Fitting a minibinder to a bacterial sulfur carrier protein

How do we cover an exposed hydrophobic patch when its rim carries arginines, acidic side chains and polar backbone groups? Burying the greasy surface is favorable, but any polar group that loses its water needs a new partner. That is the problem at this site on our target, the sulfur carrier subunit of a bacterial molybdopterin synthase.

Here is the target: MIAVRFFASLRDAVGTAGLDLGSSRMPADLDGLLCVLRERLDGEAYAAITGASVRIAVNQTLVEGNAALTAGDEVAFLPPVSGG

Here is our starting minibinder, 94 residues long: DKYSKLKELAKKSPRLQYLAQLLIDFFQRIPEAMEESEEPIKEITASVVKSLRKQGLNELANEIERVAGKGKVSKEELKKIREFAVKVLEREAQ

The binder's second helix lies across the target's strand residues F7, A57 and L78. Its first helix reaches the target loop around V81, and its third meets the target's R5, Q60 and E74. A script picks each mutation and applies it to the current lead, meaning the best design so far. Every structure and every shift in binding comes from computation, with nothing measured at the bench.

1. We begin with K7A, in the binder's first helix, and predicted affinity is essentially unchanged. The lysine rests against the target's V81, whereas alanine only grazes V81 and G83. The long side chain apparently contributes little here, and the starting design remains the current lead.

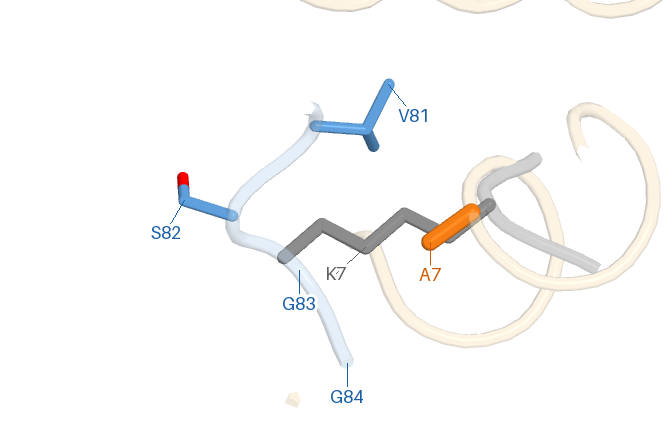
K7A is shown near target residues V81, S82, G83 and G84, with the old side chain in gray, the new one in orange and the target's residues in blue. The close-ups each come from a single predicted structure, whose polar contacts are dashed; some don't hold up in repeat predictions, and the text doesn't count them.

2. With K54F, in the third helix, predicted affinity increases. The lysine lies against the target's Q60 and forms a salt bridge with its E74. Phenylalanine gives up that bridge and stays against Q60, while elsewhere the binder's Q17 gains contact with the target's V81. An exposed salt bridge is often worth little in water, and a flat ring may cover the glutamine better. This design becomes the current lead.

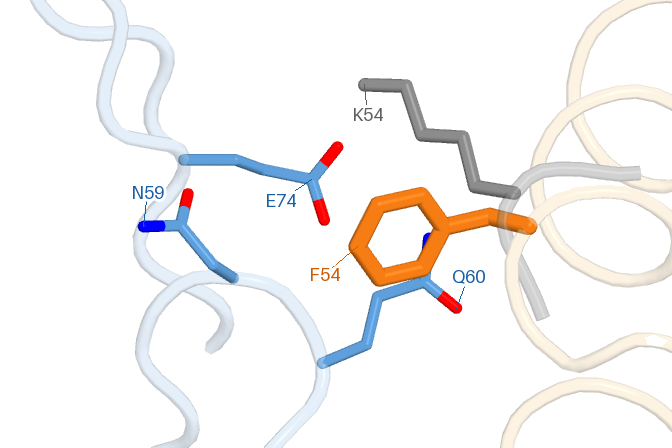
K54F is shown with target residues N59, Q60 and E74.

3. R29Q, in the second helix, scores below the current lead. The binder's arginine lies against the target's R11, putting two positive charges close together, and glutamine replaces that arrangement with a hydrogen bond. Farther along, however, the binder's P14 loses the target's L62, and its Q17 loses a hydrogen bond to the target's R55. Perhaps the helix sits differently. We keep R29.

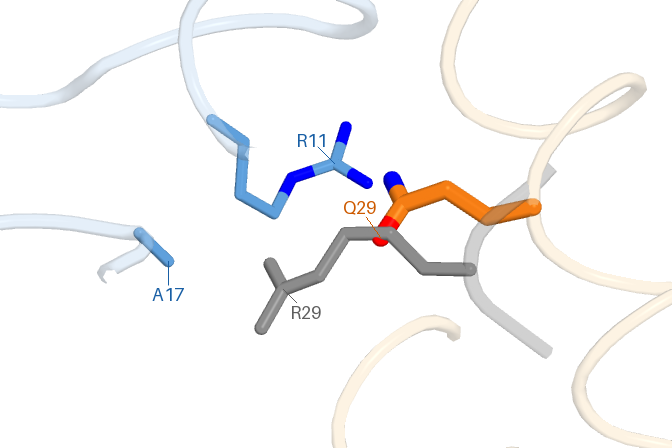
R29Q appears beside the target's R11 and A17.

4. Q21F, also in the second helix, scores about level with the current lead. Glutamine touches the target's L78 and V81 and hydrogen-bonds to the backbone of its P79. Phenylalanine fits against all three but cannot make that bond. The added hydrophobic contact may simply cancel the polar loss, and the mutation is not carried forward.

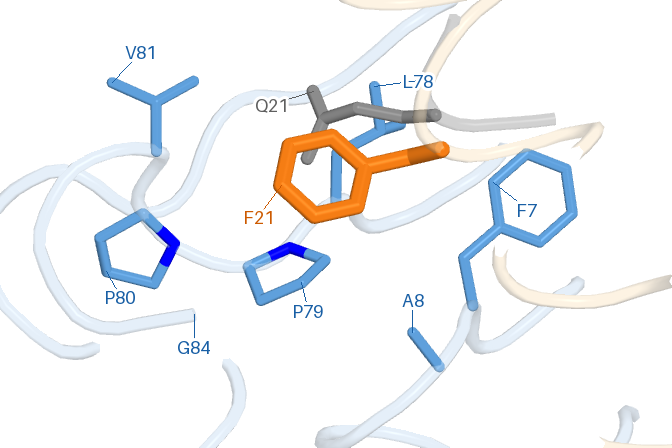
Q21F is shown among target residues including F7, L78, P79 and V81.

5. F54L is predicted to be harmful. Both side chains sit against the target's Q60, so the contacts alone do not explain the difference. One reading is that hydrophobicity is not enough, and that a broad aromatic face suits the glutamine better than branched leucine does. The binder keeps F54.

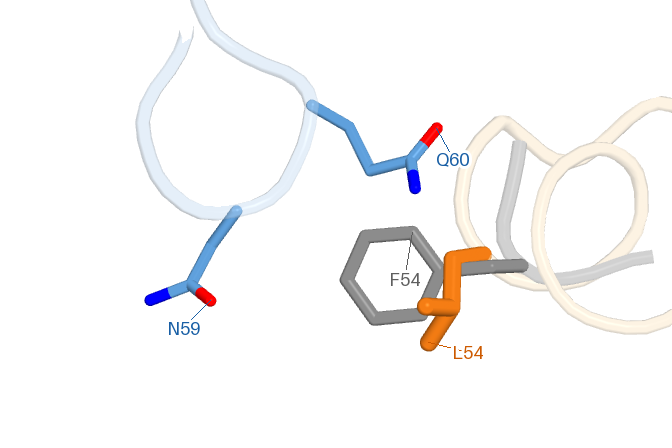
F54L appears next to the target's N59 and Q60.

6. With R29W, predicted affinity decreases sharply. Where the arginine version has a defined contact with the target's R11, the tryptophan version cannot be placed reliably on the target, so we have no new contacts to interpret. A bulky, rigid ring may fit poorly at this polar edge. The current lead stands.

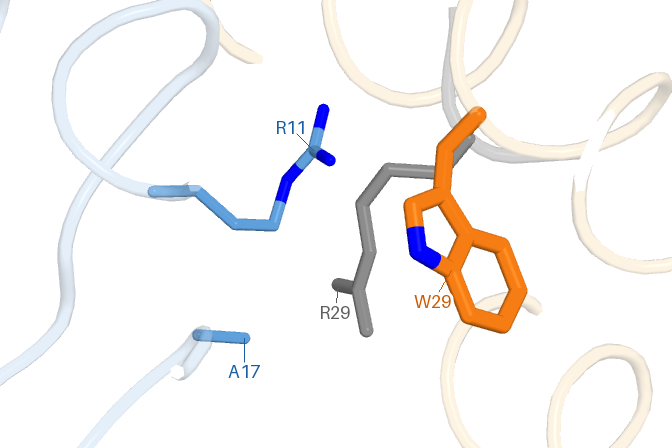
R29W is laid onto the earlier design's pose, near target residues R11 and A17.

7. A10I, in the first helix, scores below the current lead. Alanine tucks against the target's V81, yet the larger isoleucine makes no consistent contact with the target. Adding hydrophobic bulk does not guarantee more packing, and a beta-branched side chain may sit awkwardly in this helix. We keep the alanine.

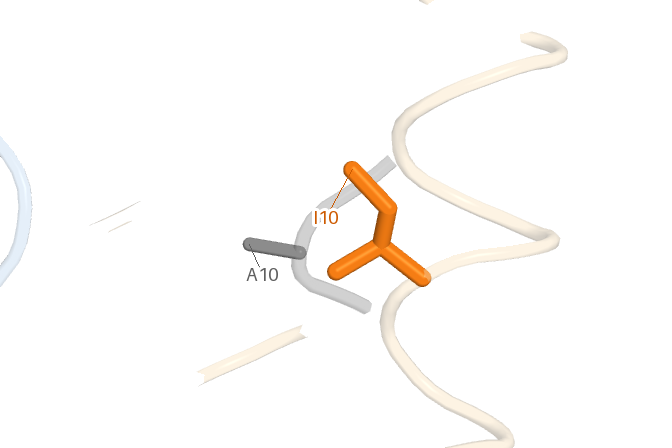
A10I is shown with the old binder laid onto the new pose and no target residue close enough to draw.

8. D25L, in the second helix, is predicted to be very harmful. Aspartate touches the target's F7, hydrogen-bonds to the backbone of A8 and forms a salt bridge with R11. With leucine, no trustworthy binding arrangement emerges. Leucine has a similar shape but can make neither polar interaction, which suggests that those bonds help locate the helix. D25 stays.

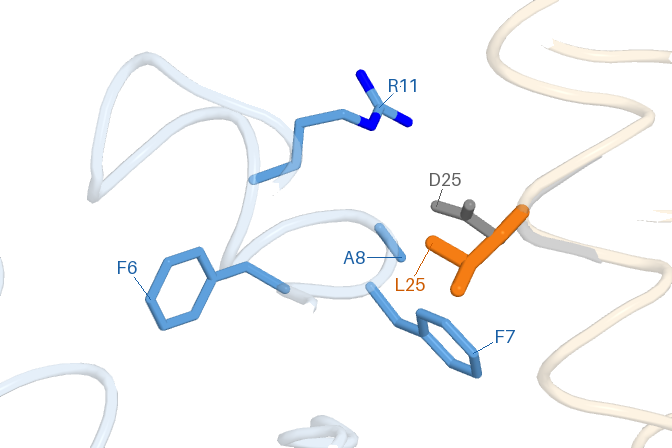
D25L is laid onto the earlier design's pose, with target residues F6, F7, A8 and R11.

9. R29N scores far below the current lead. The arginine's contact with the target's R11 gives way to a complex too uncertain to read. Asparagine is only one methylene shorter than glutamine, yet it fares worse, so reach may matter here, as may asparagine's poor fit to helices. We again keep R29.

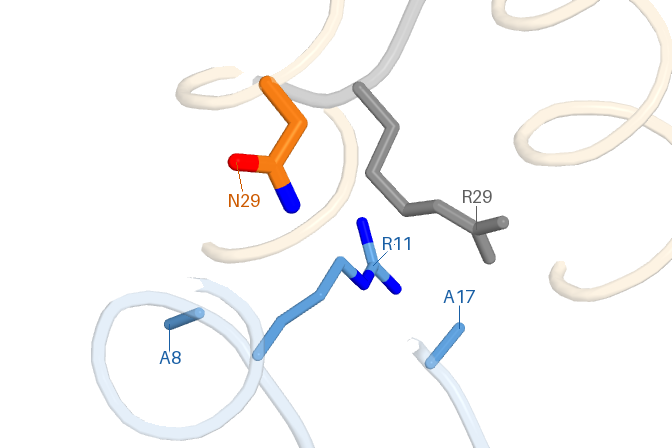
R29N is shown with the target's A8, R11 and A17.

10. K7R is predicted to be harmless, though it brings no gain. Arginine merely brushes the target's V81 and S82, where lysine rests on V81. Since alanine gives much the same outcome, neither length nor charge seems to count for much at binder position 7. The current lead is unchanged.

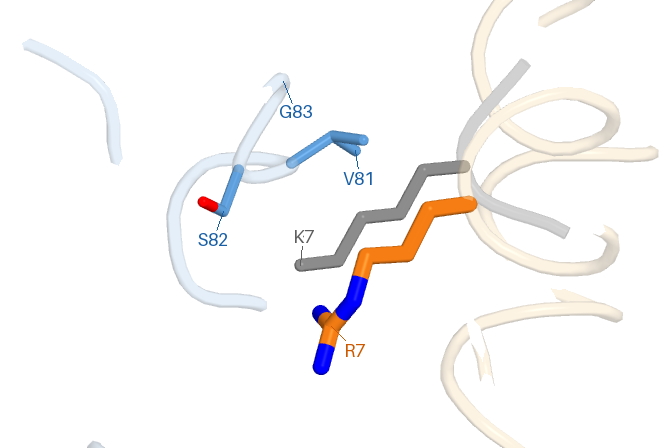
K7R appears near target residues V81, S82 and G83.

11. With Q17Y, in the second helix, predicted affinity increases greatly. Glutamine hydrogen-bonds to the target's R55 and touches L62 and V81. Tyrosine lies against all three, reaches the target's L78 and hydrogen-bonds to the backbone of its P79. Meanwhile, the binder's Q21 trades contact with the target's L78 for F7. Tyrosine plausibly answers both sides of our opening problem, with a ring to cover hydrophobic surface and a hydroxyl to satisfy exposed backbone. The current lead now carries K54F and Q17Y.

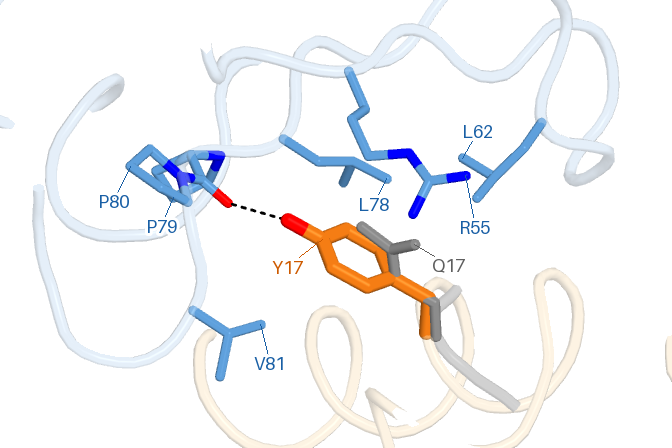
Q17Y is shown among the target's R55, L62, L78, P79, P80 and V81.

12. P14W scores far below the current lead. Proline, near the start of the binder's second helix, sits against the target's L62, while the tryptophan design finds no dependable placement. There may be too little room for the indole, or proline may be needed to shape the start of the helix. We retain P14.

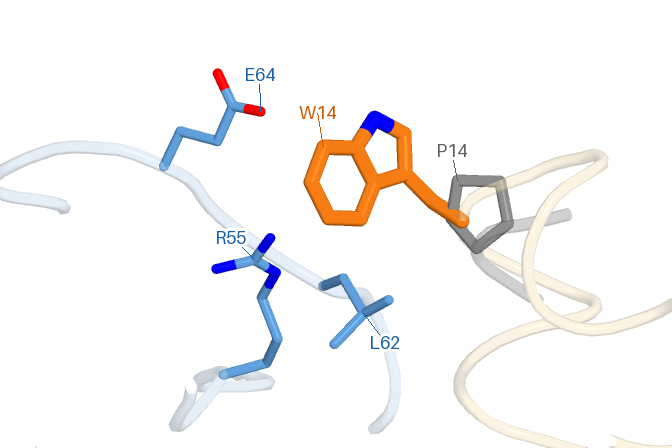
P14W appears with target residues R55, L62 and E64.

13. With R29E, predicted affinity decreases. Glutamate stays against the target's R11 and turns a like-charge pairing into a salt bridge, so these contacts do not account for the loss. Across the substitutions, glutamate and glutamine cost less than short asparagine or bulky tryptophan. We might infer that a long, flexible side chain matters more here than complementary charge. The arginine remains.

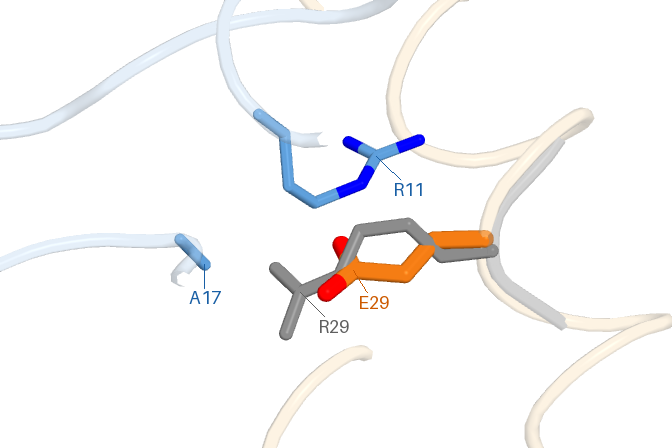
R29E is shown beside the target's R11 and A17.

14. Q21F, now made alongside Y17, scores far above the current lead. Glutamine touches the target's F7, P79 and V81 and hydrogen-bonds to the P79 backbone. Phenylalanine keeps only the packing against P79 and V81, while the binder's D25 and Q28 both settle against the target's A8. Why is the same mutation neutral in design 4? The only sequence difference is Q17Y. With tyrosine already bonding to the P79 backbone, binder position 21 may be free to become hydrophobic. We take this design as the current lead.

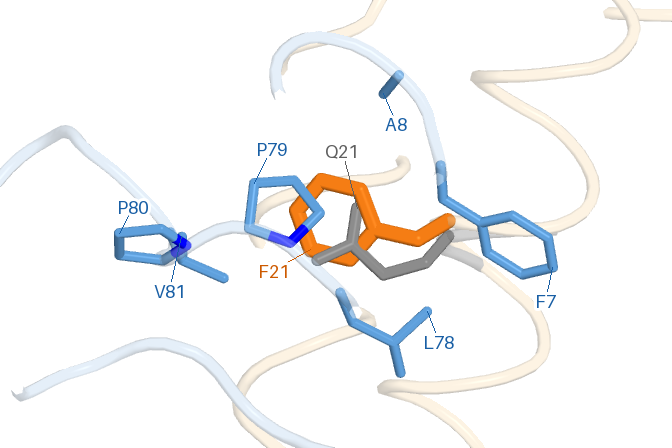
Q21F appears with target residues F7, A8, L78, P79, P80 and V81.

15. Y17R is predicted to be severely harmful. In the current lead, tyrosine hydrogen-bonds to the target's backbone at both P79 and V81. Arginine bonds to the backbone at S53 and P79 and still touches R55, L62 and V81, but it loses L78 and brings a positive charge close to R55. Elsewhere, the binder's F21 gains the target's F7, while its E32 loses a salt bridge to the target's R11. Lost aromatic packing and charge repulsion are both plausible causes. We keep Y17.

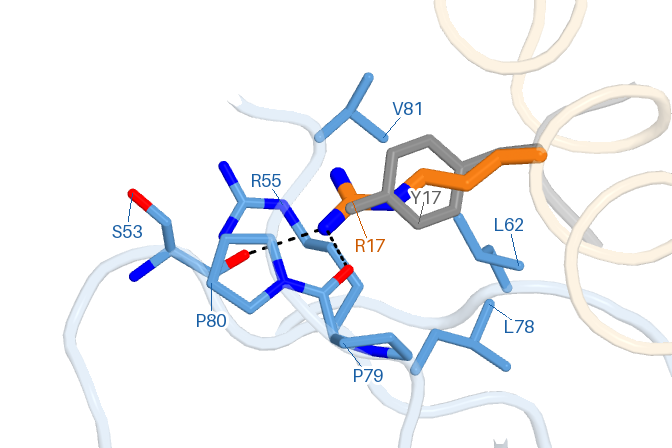
Y17R is shown among target residues including S53, R55, L62, L78, P79 and V81.

16. With Y18I, in the second helix, predicted affinity decreases steeply. This tyrosine spans the target's F7, A57, Q60 and L78, at the heart of the site. The isoleucine design has no reliable bound structure, probably because a shorter, branched side chain cannot cover the same surface. Y18 stays.

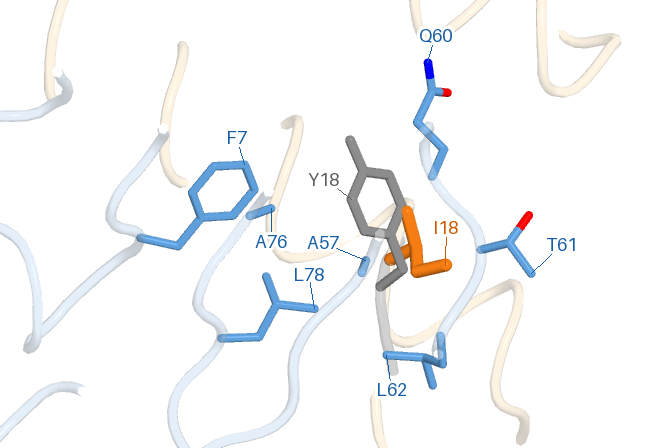
Y18I is shown with target residues including F7, A57, Q60 and L78.

The best design overall is number 14, which carries Q17Y, Q21F and K54F and scores far above the start, with a confidently predicted interface. Here is its sequence: DKYSKLKELAKKSPRLYYLAFLLIDFFQRIPEAMEESEEPIKEITASVVKSLRFQGLNELANEIERVAGKGKVSKEELKKIREFAVKVLEREAQ

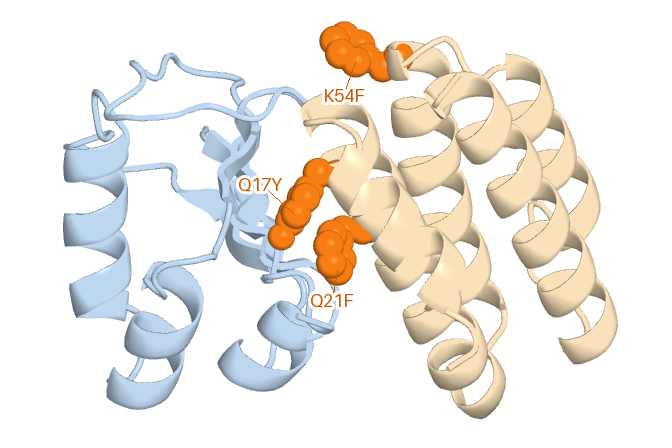
The whole final complex is shown with the target in pale blue, the binder in pale orange and the side chains that differ from the start as orange spheres.

So what does this target want from a binder? The predictions favor a helix with an aromatic face. On the binder, Y18 covers the target's central strands, Y17 combines packing with hydrogen bonds to the target's loop backbone, and F21 lies against the target's P79 and V81, a predicted benefit seen only with Y17 present. The binder's L22 also touches the target's F7, though its importance is untested. On the neighboring helix, phenylalanine at position 54 is favored over lysine or leucine against the target's Q60.

Around that face, the predictions favor a compact proline at binder position 14, a small alanine at 10, an aspartate at 25 to engage the target's A8 backbone and R11, and a long arginine at 29 despite the nearby like charge. Binder position 7 accepts alanine, lysine or arginine. The predictions argue against adding bulk at 10 or 14, putting arginine at 17, replacing the ring at 18 or 54 with a branched aliphatic group, making 25 hydrophobic, or exchanging R29 just because its charge looks out of place.